# Reading a nanobody's interface with a HEPN domain protein

A lone arginine stands among the acidic and hydrophobic side chains of a patch of helices and loops. The patch belongs to our target, a HEPN domain-containing protein from Sedimentibacter.

The target sequence: MATYLEIAENEYKFLIETLEIGDYANVAYKSQQASEKYLKHLVEIKGEPSKNVRELLHTHSLQSLYRYLKNTLDIEIELDISELSLLTSLYYDVRYPNINYFIPDKREAMLYIEITKEIRRKVLAIIEE

The starting nanobody: EVQLVESGGGTVQPGGSLRLSCEVSGTNFEPYFRGWDRQAPGKQRELVATILQSDLPAYADSVKGRFAISRDKDKNTVYLEMNNLKPEDTAVYYCDVRSQFSGSPRREQSWGQGTQVTVSS

The predicted pose of the binder on its target:
């Protein structure tokens, strides 16, 4: 069975290719998906099994995953809530018609990748400790 | 309305350095990211560097390792330090800011008037 980390790494490695072909909506979506899986991996390996954790593992909210890691598990990880909220919104806002729907430009896509890189770097650092 | 004042352009020899500044002003404006674009003669405007509210930067491949973006929160100013300049960096450099996070069709983007950078041998 693939781990959240393995799934996240597979999604992460294709971000640059997706950017290069100009599919910025998919860059945004995949950035959210990879980041979600990175954080879920920490929740799964560091958290205690419970109904609340099982429900948490169904979320797309990066900020909810982060708050559990930081506040409940006391894990030393510093991420920016505004950036996590931004990525979280991409799950819906680049895929479905709604009042917030938009098509990202290249600048936005590059920033989503950079946020994902930072999340990946910090998650991998904690796994190695 | 947002006002952007760019400065720091000029003429330098290849390998030289310049520091661009962009002072951002306007009532109740809080950009969520700030950046620099450039436009060379006969070329399309292109992204150079951008920085998030968290100070996380991103760079175009052509300037990575040579350019550094930063900001001073107290002065509401964005800087672009340009090192090891090449003739292909010759362009008008524009400060830009974006005042809302994505997910809104009302995202606003403002541009400065530009500052000329010329790298000549």
């Amino acid at each position: 069975m693939a781990t959240y980390l393995e799934i996240a790494e597979n999604e992460y490695k294709f971000l640059i290719e997706t950017l290069e072909i100009g599919d910025y909506a998919n860059v945004a979506y995949k950035s959210q998906q990879a980041s979600e899986k990175y954080l879920k991996h920490l929740v799964e390996i560091k958290g205690e099994p419970s109904k609340n954790v099982r429900e948490l593992l169904h979320t797309h909210s990066l900020q909810s995953l982060y708050r559990y890691l930081k506040n409940t598990l006391d894990i030393e990880i510093e991420l920016d809530i505004s950036e996590l909220s931004l990525l979280t919104s991409l799950y819906y806002d680049v895929r479905y018609p709604n009042i917030n729907y938009f098509i990202p430009d290249k600048r936005e896509a590059m920033l989503y990748i950079e946020i994902t890189k930072e999340i990946r770097r910090k998650v991998l650092a904690i796994i190695e400790e | 309305e947002v006002q952007l004042v760019e400065s720091g352009g000029g003429t330098v020899q290849p390998g030289g350095s310049l520091r661009l500044s962009c002072e951002v002003s306007g009532t109740n404006f809080e950009p969520y990211f700030r950046g620099w674009d450039r436009q060379a003669p006969g070329k399309q405007r292109e992204l150079v560097a951008t920085i998030l509210q968290s100070d996380l930067p991103a760079y175009a491949d052509s300037v990575k390792g040579r350019f550094a973006i930063s900001r001073d929160k107290d002065k509401n100013t964005v800087y672009l330090e340009m090192n090891n300049l090449k003739p292909e960096d010759t362009a008008v450099y524009y400060c830009d800011v974006r005042s809302q996070f994505s997910g809104s069709p009302r995202r606003e983007q403002s541009w400065g008037q530009g500052t000329q950078v010329t790298v000549s041998s």

All structures and effects here come from computation, and none from experiment. Numbering is sequential along each chain, with no antibody scheme. Every edit is made in the binder, and each mutant is compared with the parent sequence, the best design so far. The starting nanobody has no reliably predicted position on the target.

## 1. G103→A/S104→T/Q109→Y

What do three larger side chains do for CDR3? Computed binding stays about level. Neither design docks convincingly, so there are no contacts to compare, and the parent sequence stays.

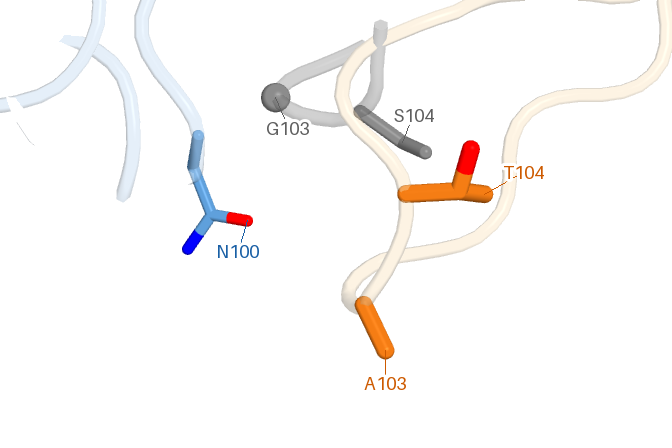
G103→A/S104→T near target N100, with the old binder laid onto the new pose; old side chains are gray, new ones orange and target residues blue. Each close-up shows one of several predicted models, with close polar atoms joined by dashes; the text goes by what most predictions agree on, which may be fewer bonds.

## 2. L52→Y/S102→N/G103→I

How about an aromatic ring in CDR2, with an amide and a branched side chain in CDR3? Computed binding goes down. The nanobody's placement remains uncertain, leaving the cause unknown.

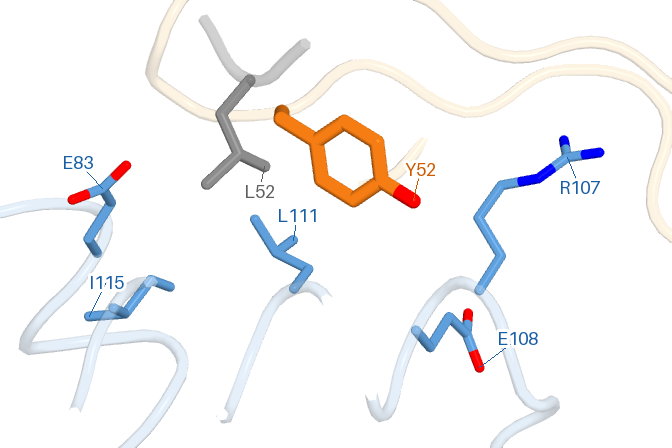
L52→Y with target E83, R107, L111 and I115.

## 3. R98→N/S102→D/S104→N

Suppose CDR3 loses a positive charge and gains a negative one? Down goes computed binding. Acidic target residues might repel such a loop, but without a trustworthy pose that is only a guess.

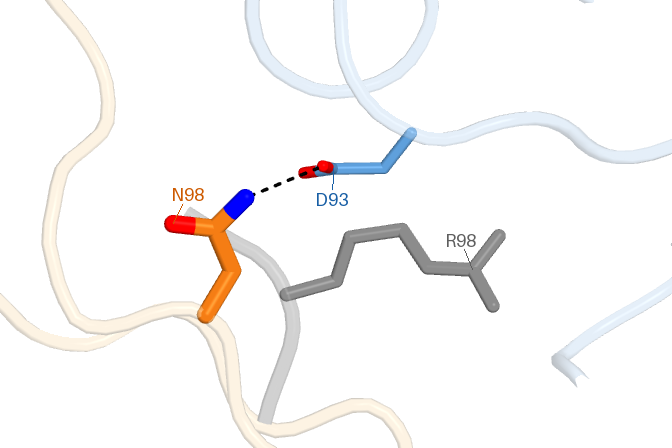
R98→N near target D93, with the old binder laid onto the new pose.

## 4. G103→A/S104→T

What happens with just these two edits from the first mutant? Computed binding drops. The comparison suggests that Q109→Y offset their cost, though neither mutant docks well enough to show how.

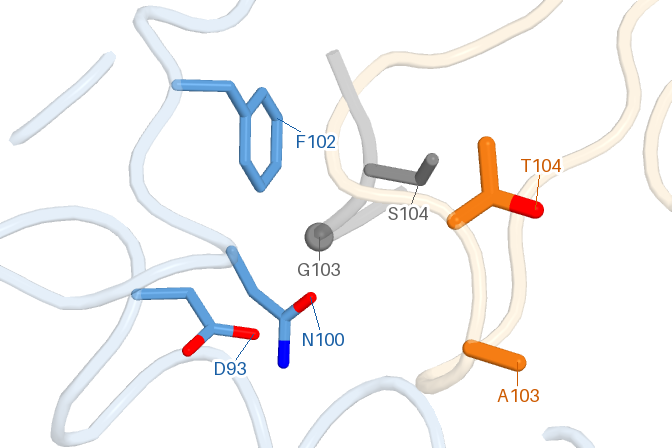
G103→A/S104→T with target D93, N100 and F102.

## 5. L52→F/L56→P/G103→S

And if CDR2's leucines become phenylalanine and proline, while a CDR3 glycine becomes serine? Computed binding falls. Proline and the loss of glycine both restrict the backbone, but no dependable contacts tell us whether that matters.

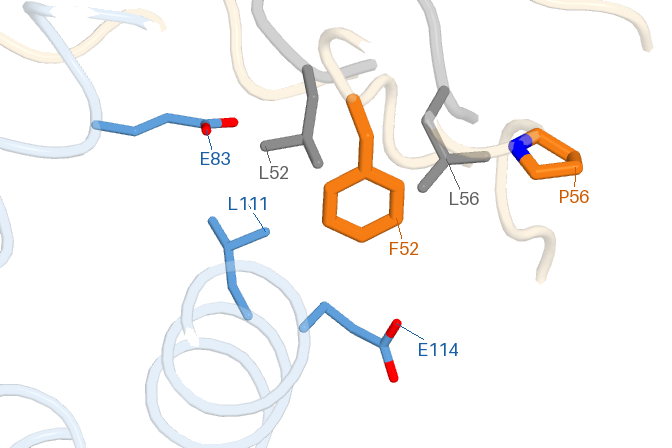
L52→F/L56→P with target E83, L111 and E114, the old binder laid onto the new pose.

## 6. D96→E/F101→L/S102→R

What comes of a longer acid, a leucine and an added arginine in CDR3? There is little change in computed binding. The pose is still unresolved, and the parent sequence stands.

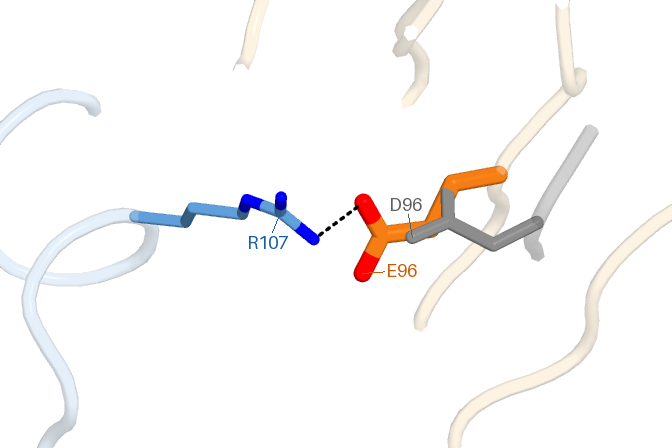
D96→E beside target R107.

## 7. T50→R/Y59→M/R98→Y

What if CDR2 takes an arginine and a methionine, while CDR3 trades an arginine for tyrosine? Computed binding goes down. With no settled interface, we cannot trace the loss to a particular edit.

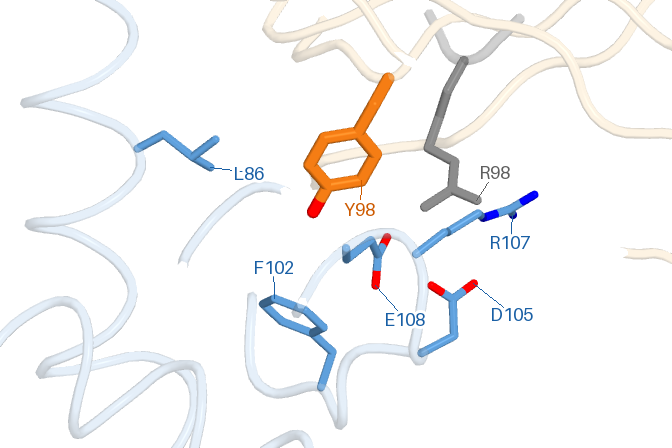
R98→Y with target D105, R107 and E108.

## 8. P57→A/R107→Y

What follows when CDR2 loses a proline and another CDR3 arginine becomes tyrosine? Computed binding goes up, and a credible pose appears. Binder A57 only grazes target E114, and binder Y107 makes no consistent contact, so direct interactions do not explain the gain. A freer CDR2 backbone or a less positive CDR3 may help. This mutant becomes the parent sequence.

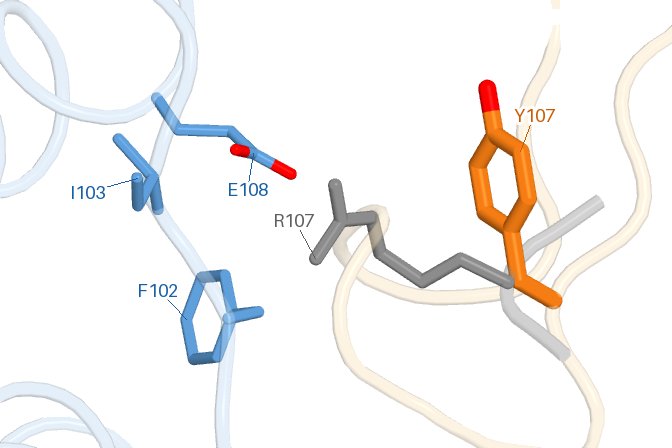
R107→Y with target F102, I103 and E108.

## 9. Y32→L/D96→G/R98→F

How does the design respond to a smaller CDR1 residue and the removal of two CDR3 charges? Computed binding rises, and all three edits carry forward.

Binder Y32 rested on target L86 and binder D96 formed a salt bridge with target R107; neither replacement keeps a steady contact. Binder R98 paired with target D105, but also pressed against the like charge of target R107. F98 lies against that arginine without repulsion, a plausible benefit, although no mutant isolates it.

Elsewhere, binder S54 gains a backbone hydrogen bond to target E83, and binder R106 and Y107 settle against target F102 and E108, respectively. Contacts from binder S54 to target D80, binder F101 to target L86 and binder S102 to target E108 are lost.

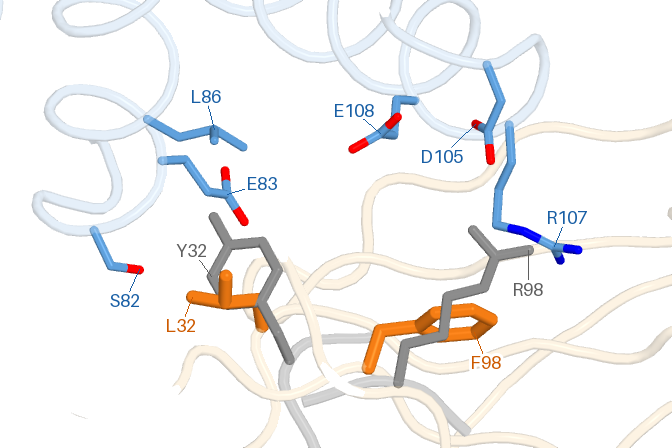
Y32→L/R98→F with target L86, D105 and R107.

## 10. G96→D/P105→Q/Y107→R

What if CDR3 gets its aspartate and one arginine back, and swaps proline for glutamine? Computed binding declines. Binder D96 regains its salt bridge with target R107, and Q105 touches target N100 as the proline did. But the new arginine gives up the tyrosine's contact with target E108 and merely brushes target L86 and F102, while binder R106 leaves target F102. The lost packing may outweigh the charge pair.

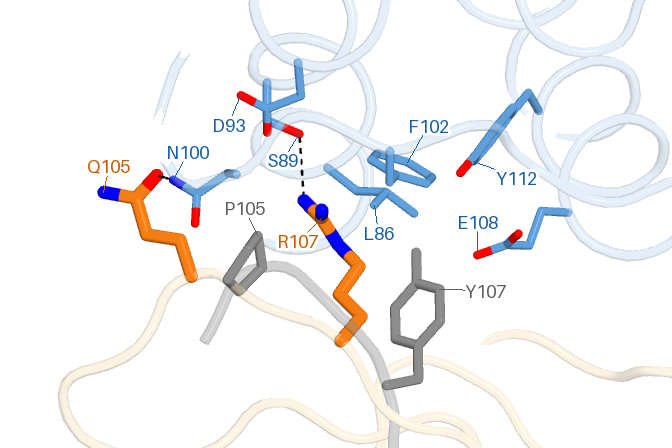
P105→Q/Y107→R with target L86, N100, F102 and E108.

## 11. L52→V/S54→E

How does CDR2 fare with a shorter hydrophobic residue and an added acid? Computed binding goes down sharply, and the pose becomes unreliable. In the parent sequence, binder L52 nestles against target E83, L111 and I115, while binder S54 hydrogen-bonds to target E83. Valine may not reach as far, and glutamate would bring negative charge near target D80 and E83. Either could be responsible.

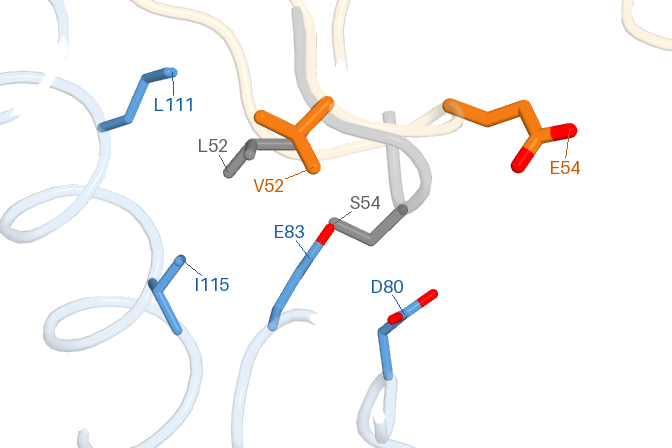
L52→V/S54→E laid onto the earlier pose, with target D80, E83, L111 and I115.

## 12. G96→D/F101→G/S102→T

What does aspartate at 96 do alongside a glycine and a threonine further along CDR3? Computed binding goes up, giving a new parent sequence. None of these positions touches the target consistently, before or after. The gains lie elsewhere: binder T50 hydrogen-bonds to target R107, binder S54 returns to target D80, and binder S104 hydrogen-bonds to the backbone of target I103. Perhaps the glycine lets the loop settle differently, but the edits cannot be separated.

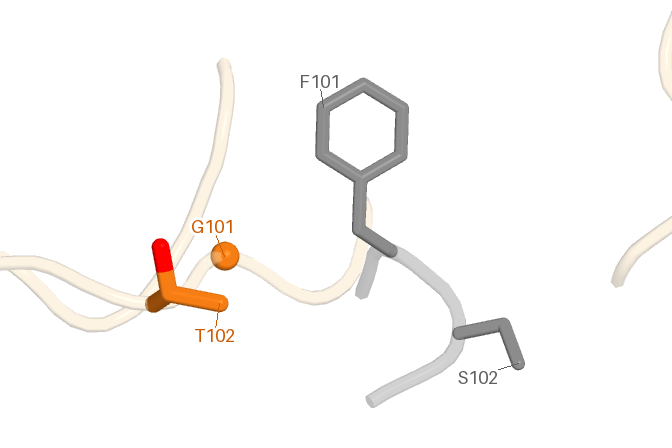
F101→G/S102→T, with the old binder laid onto the new pose and no target residue close enough to draw.

## 13. F98→A/Q109→Y

What if CDR3 loses a ring at one position and gains one at another? The result is a fall in computed binding. Binder A98 no longer reaches target R107. Binder Y109 does lie against it, where glutamine only grazed it, and also hydrogen-bonds to target E108. Binder D96 pairs with the arginine too, yet the contacts that binder T50, S54 and S104 just gained all disappear. The ring at 98 may support that wider arrangement.

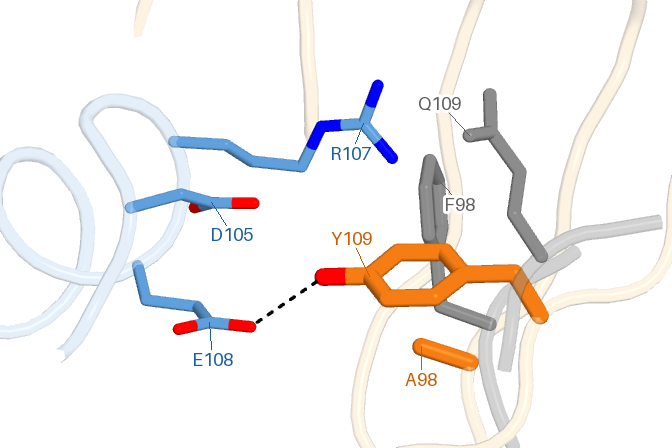
F98→A/Q109→Y with target D105, R107 and E108.

## 14. L56→I/Y107→R/Q109→Y

What about a leucine isomer in CDR2, with arginine and tyrosine in CDR3? Computed binding drops steeply. Binder I56 keeps target E118 but trades target I115 for E114, and binder Y109 makes only glancing contacts. The new arginine meets target F102 and forms a salt bridge with target E108, but lacks the tyrosine's hydrogen bond to target D105. Binder T50 and F98 also let go of target R107, which a new salt bridge from binder D96 apparently cannot make up for.

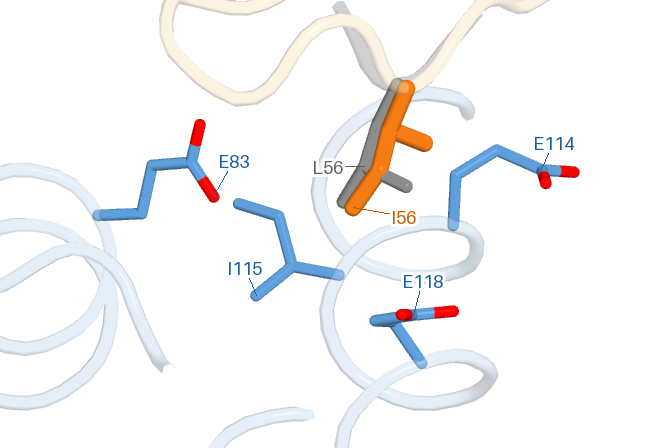
L56→I with target E114, I115 and E118.

## 15. L56→I/R106→P/Y107→R

And with a proline at 106 as the third edit instead? Again computed binding goes far down. Binder I56 keeps target I115 this time, so CDR3 is the likelier cause. Binder R106 lay against target F102 and hydrogen-bonded to the backbone of target N100 and, through its own backbone, to target E108. Proline, with neither a polar side chain nor a backbone NH, only skims target F102. The arginine at 107 pairs with target E108, but the loop's contacts with target I103 and D105 are lost.

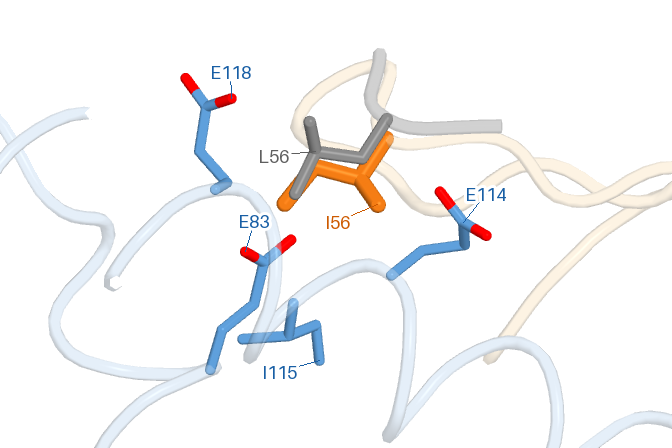
L56→I with target E83, E114, I115 and E118.

## 16. E30→N/R106→P/Y107→R

How does that CDR3 pair behave with a CDR1 acid neutralized and L56 intact? Computed binding suffers a large loss. Binder position 30 has no steady contact either way. Binder P106 rests on target F102 without the old hydrogen bonds, and the new arginine again exchanges target D105 for a salt bridge with target E108. Binder T50 and S104 lose their hydrogen bonds as well. The shared CDR3 edits look responsible.

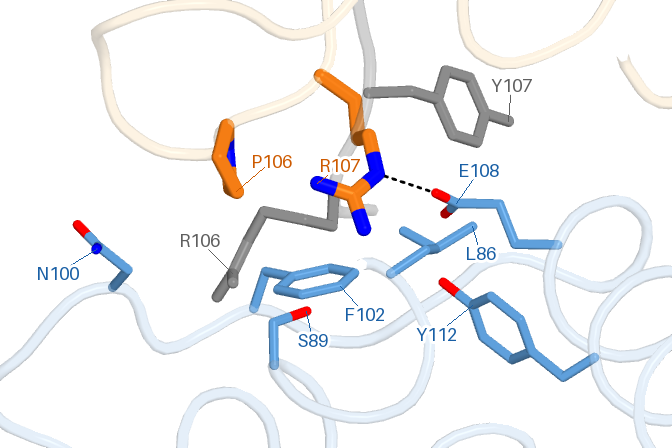
R106→P/Y107→R with target N100, F102 and E108, the old binder laid onto the new pose.

## 17. F33→P/P105→R/R106→P

What if proline replaces a CDR1 ring while CDR3's proline and arginine swap places? Computed binding plunges, and no dependable pose remains. In the parent sequence, binder F33 lies against target R107 and L111, binder P105 against target D105, and binder R106 along the target loop at N100 and F102. Disturbing both regions together probably removes too much support.

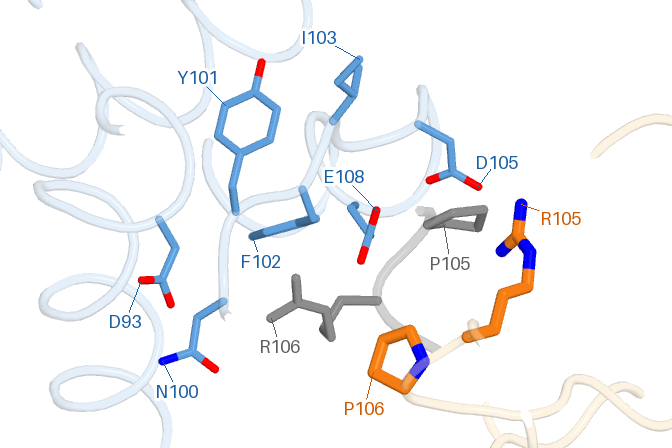
P105→R/R106→P laid onto the earlier pose, with target N100, F102, D105 and E108.

## 18. P31→S/Y107→R

What does arginine at 107 do when accompanied only by a serine in CDR1? Computed binding goes down a long way, and the pose shifts. Binder position 31 makes no steady contact, though its proline may shape the loop. The arginine meets target F102 and pairs with target E108 but loses target D105. Binder F33 loses its packing against target R107, and binder T50 its hydrogen bond there. Every mutant with Y107→R has fared worse, which implicates that edit, though it is never tried alone.

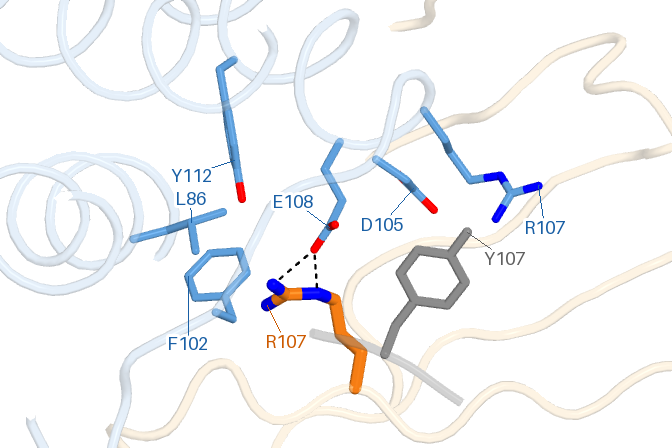
Y107→R with target F102, D105, R107 and E108.

## What this target asks of a binder

The best design is mutant 12, with a confidently modelled interface and far better predicted binding than the start. It carries Y32→L/P57→A/R98→F/F101→G/S102→T/R107→Y, with aspartate restored at 96.

Its sequence: EVQLVESGGGTVQPGGSLRLSCEVSGTNFEPLFRGWDRQAPGKQRELVATILQSDLAAYADSVKGRFAISRDKDKNTVYLEMNNLKPEDTAVYYCDVFSQGTGSPRYEQSWGQGTQVTVSS

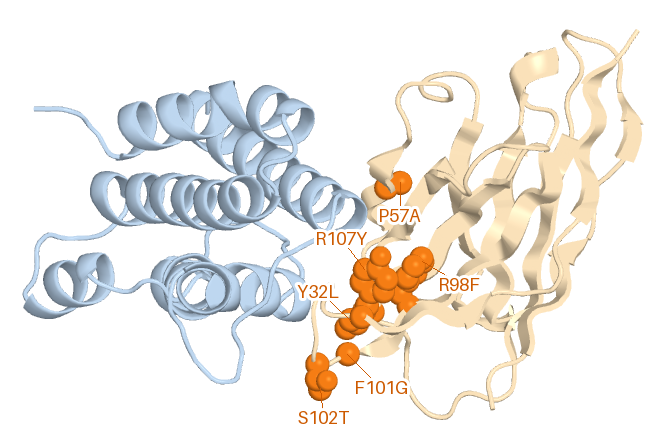
The final complex, with the target pale blue, the binder pale orange and side chains that differ from the start as orange spheres.

The predictions favor surrounding target R107 with the binder's aromatic F33 and F98, hydrophobic L47 and hydrogen-bonding T50. The binder's framework D37 supplies the salt bridge, although D37 and L47 are never varied.

Along the target's helices, they favor hydrophobic CDR2 residues: binder L52 against target L111 and I115, binder L56 against target I115 and E118, and binder A58 against target M110. Beside target D80 and E83, the small, neutral binder S54 fits.

At the target's loop, they favor hydrogen bonds backed by packing: binder S104 with target I103, binder R106 with target N100, F102 and E108, and binder Y107 with target D105 and E108. Binder P105 also rests on target D105.

The predictions argue against proline at binder 106, arginine at binder 107, and the paired edits L52→V/S54→E, all judged from combined edits. A new salt bridge is no assurance of better computed binding here, especially when the surrounding packing and hydrogen bonds are lost.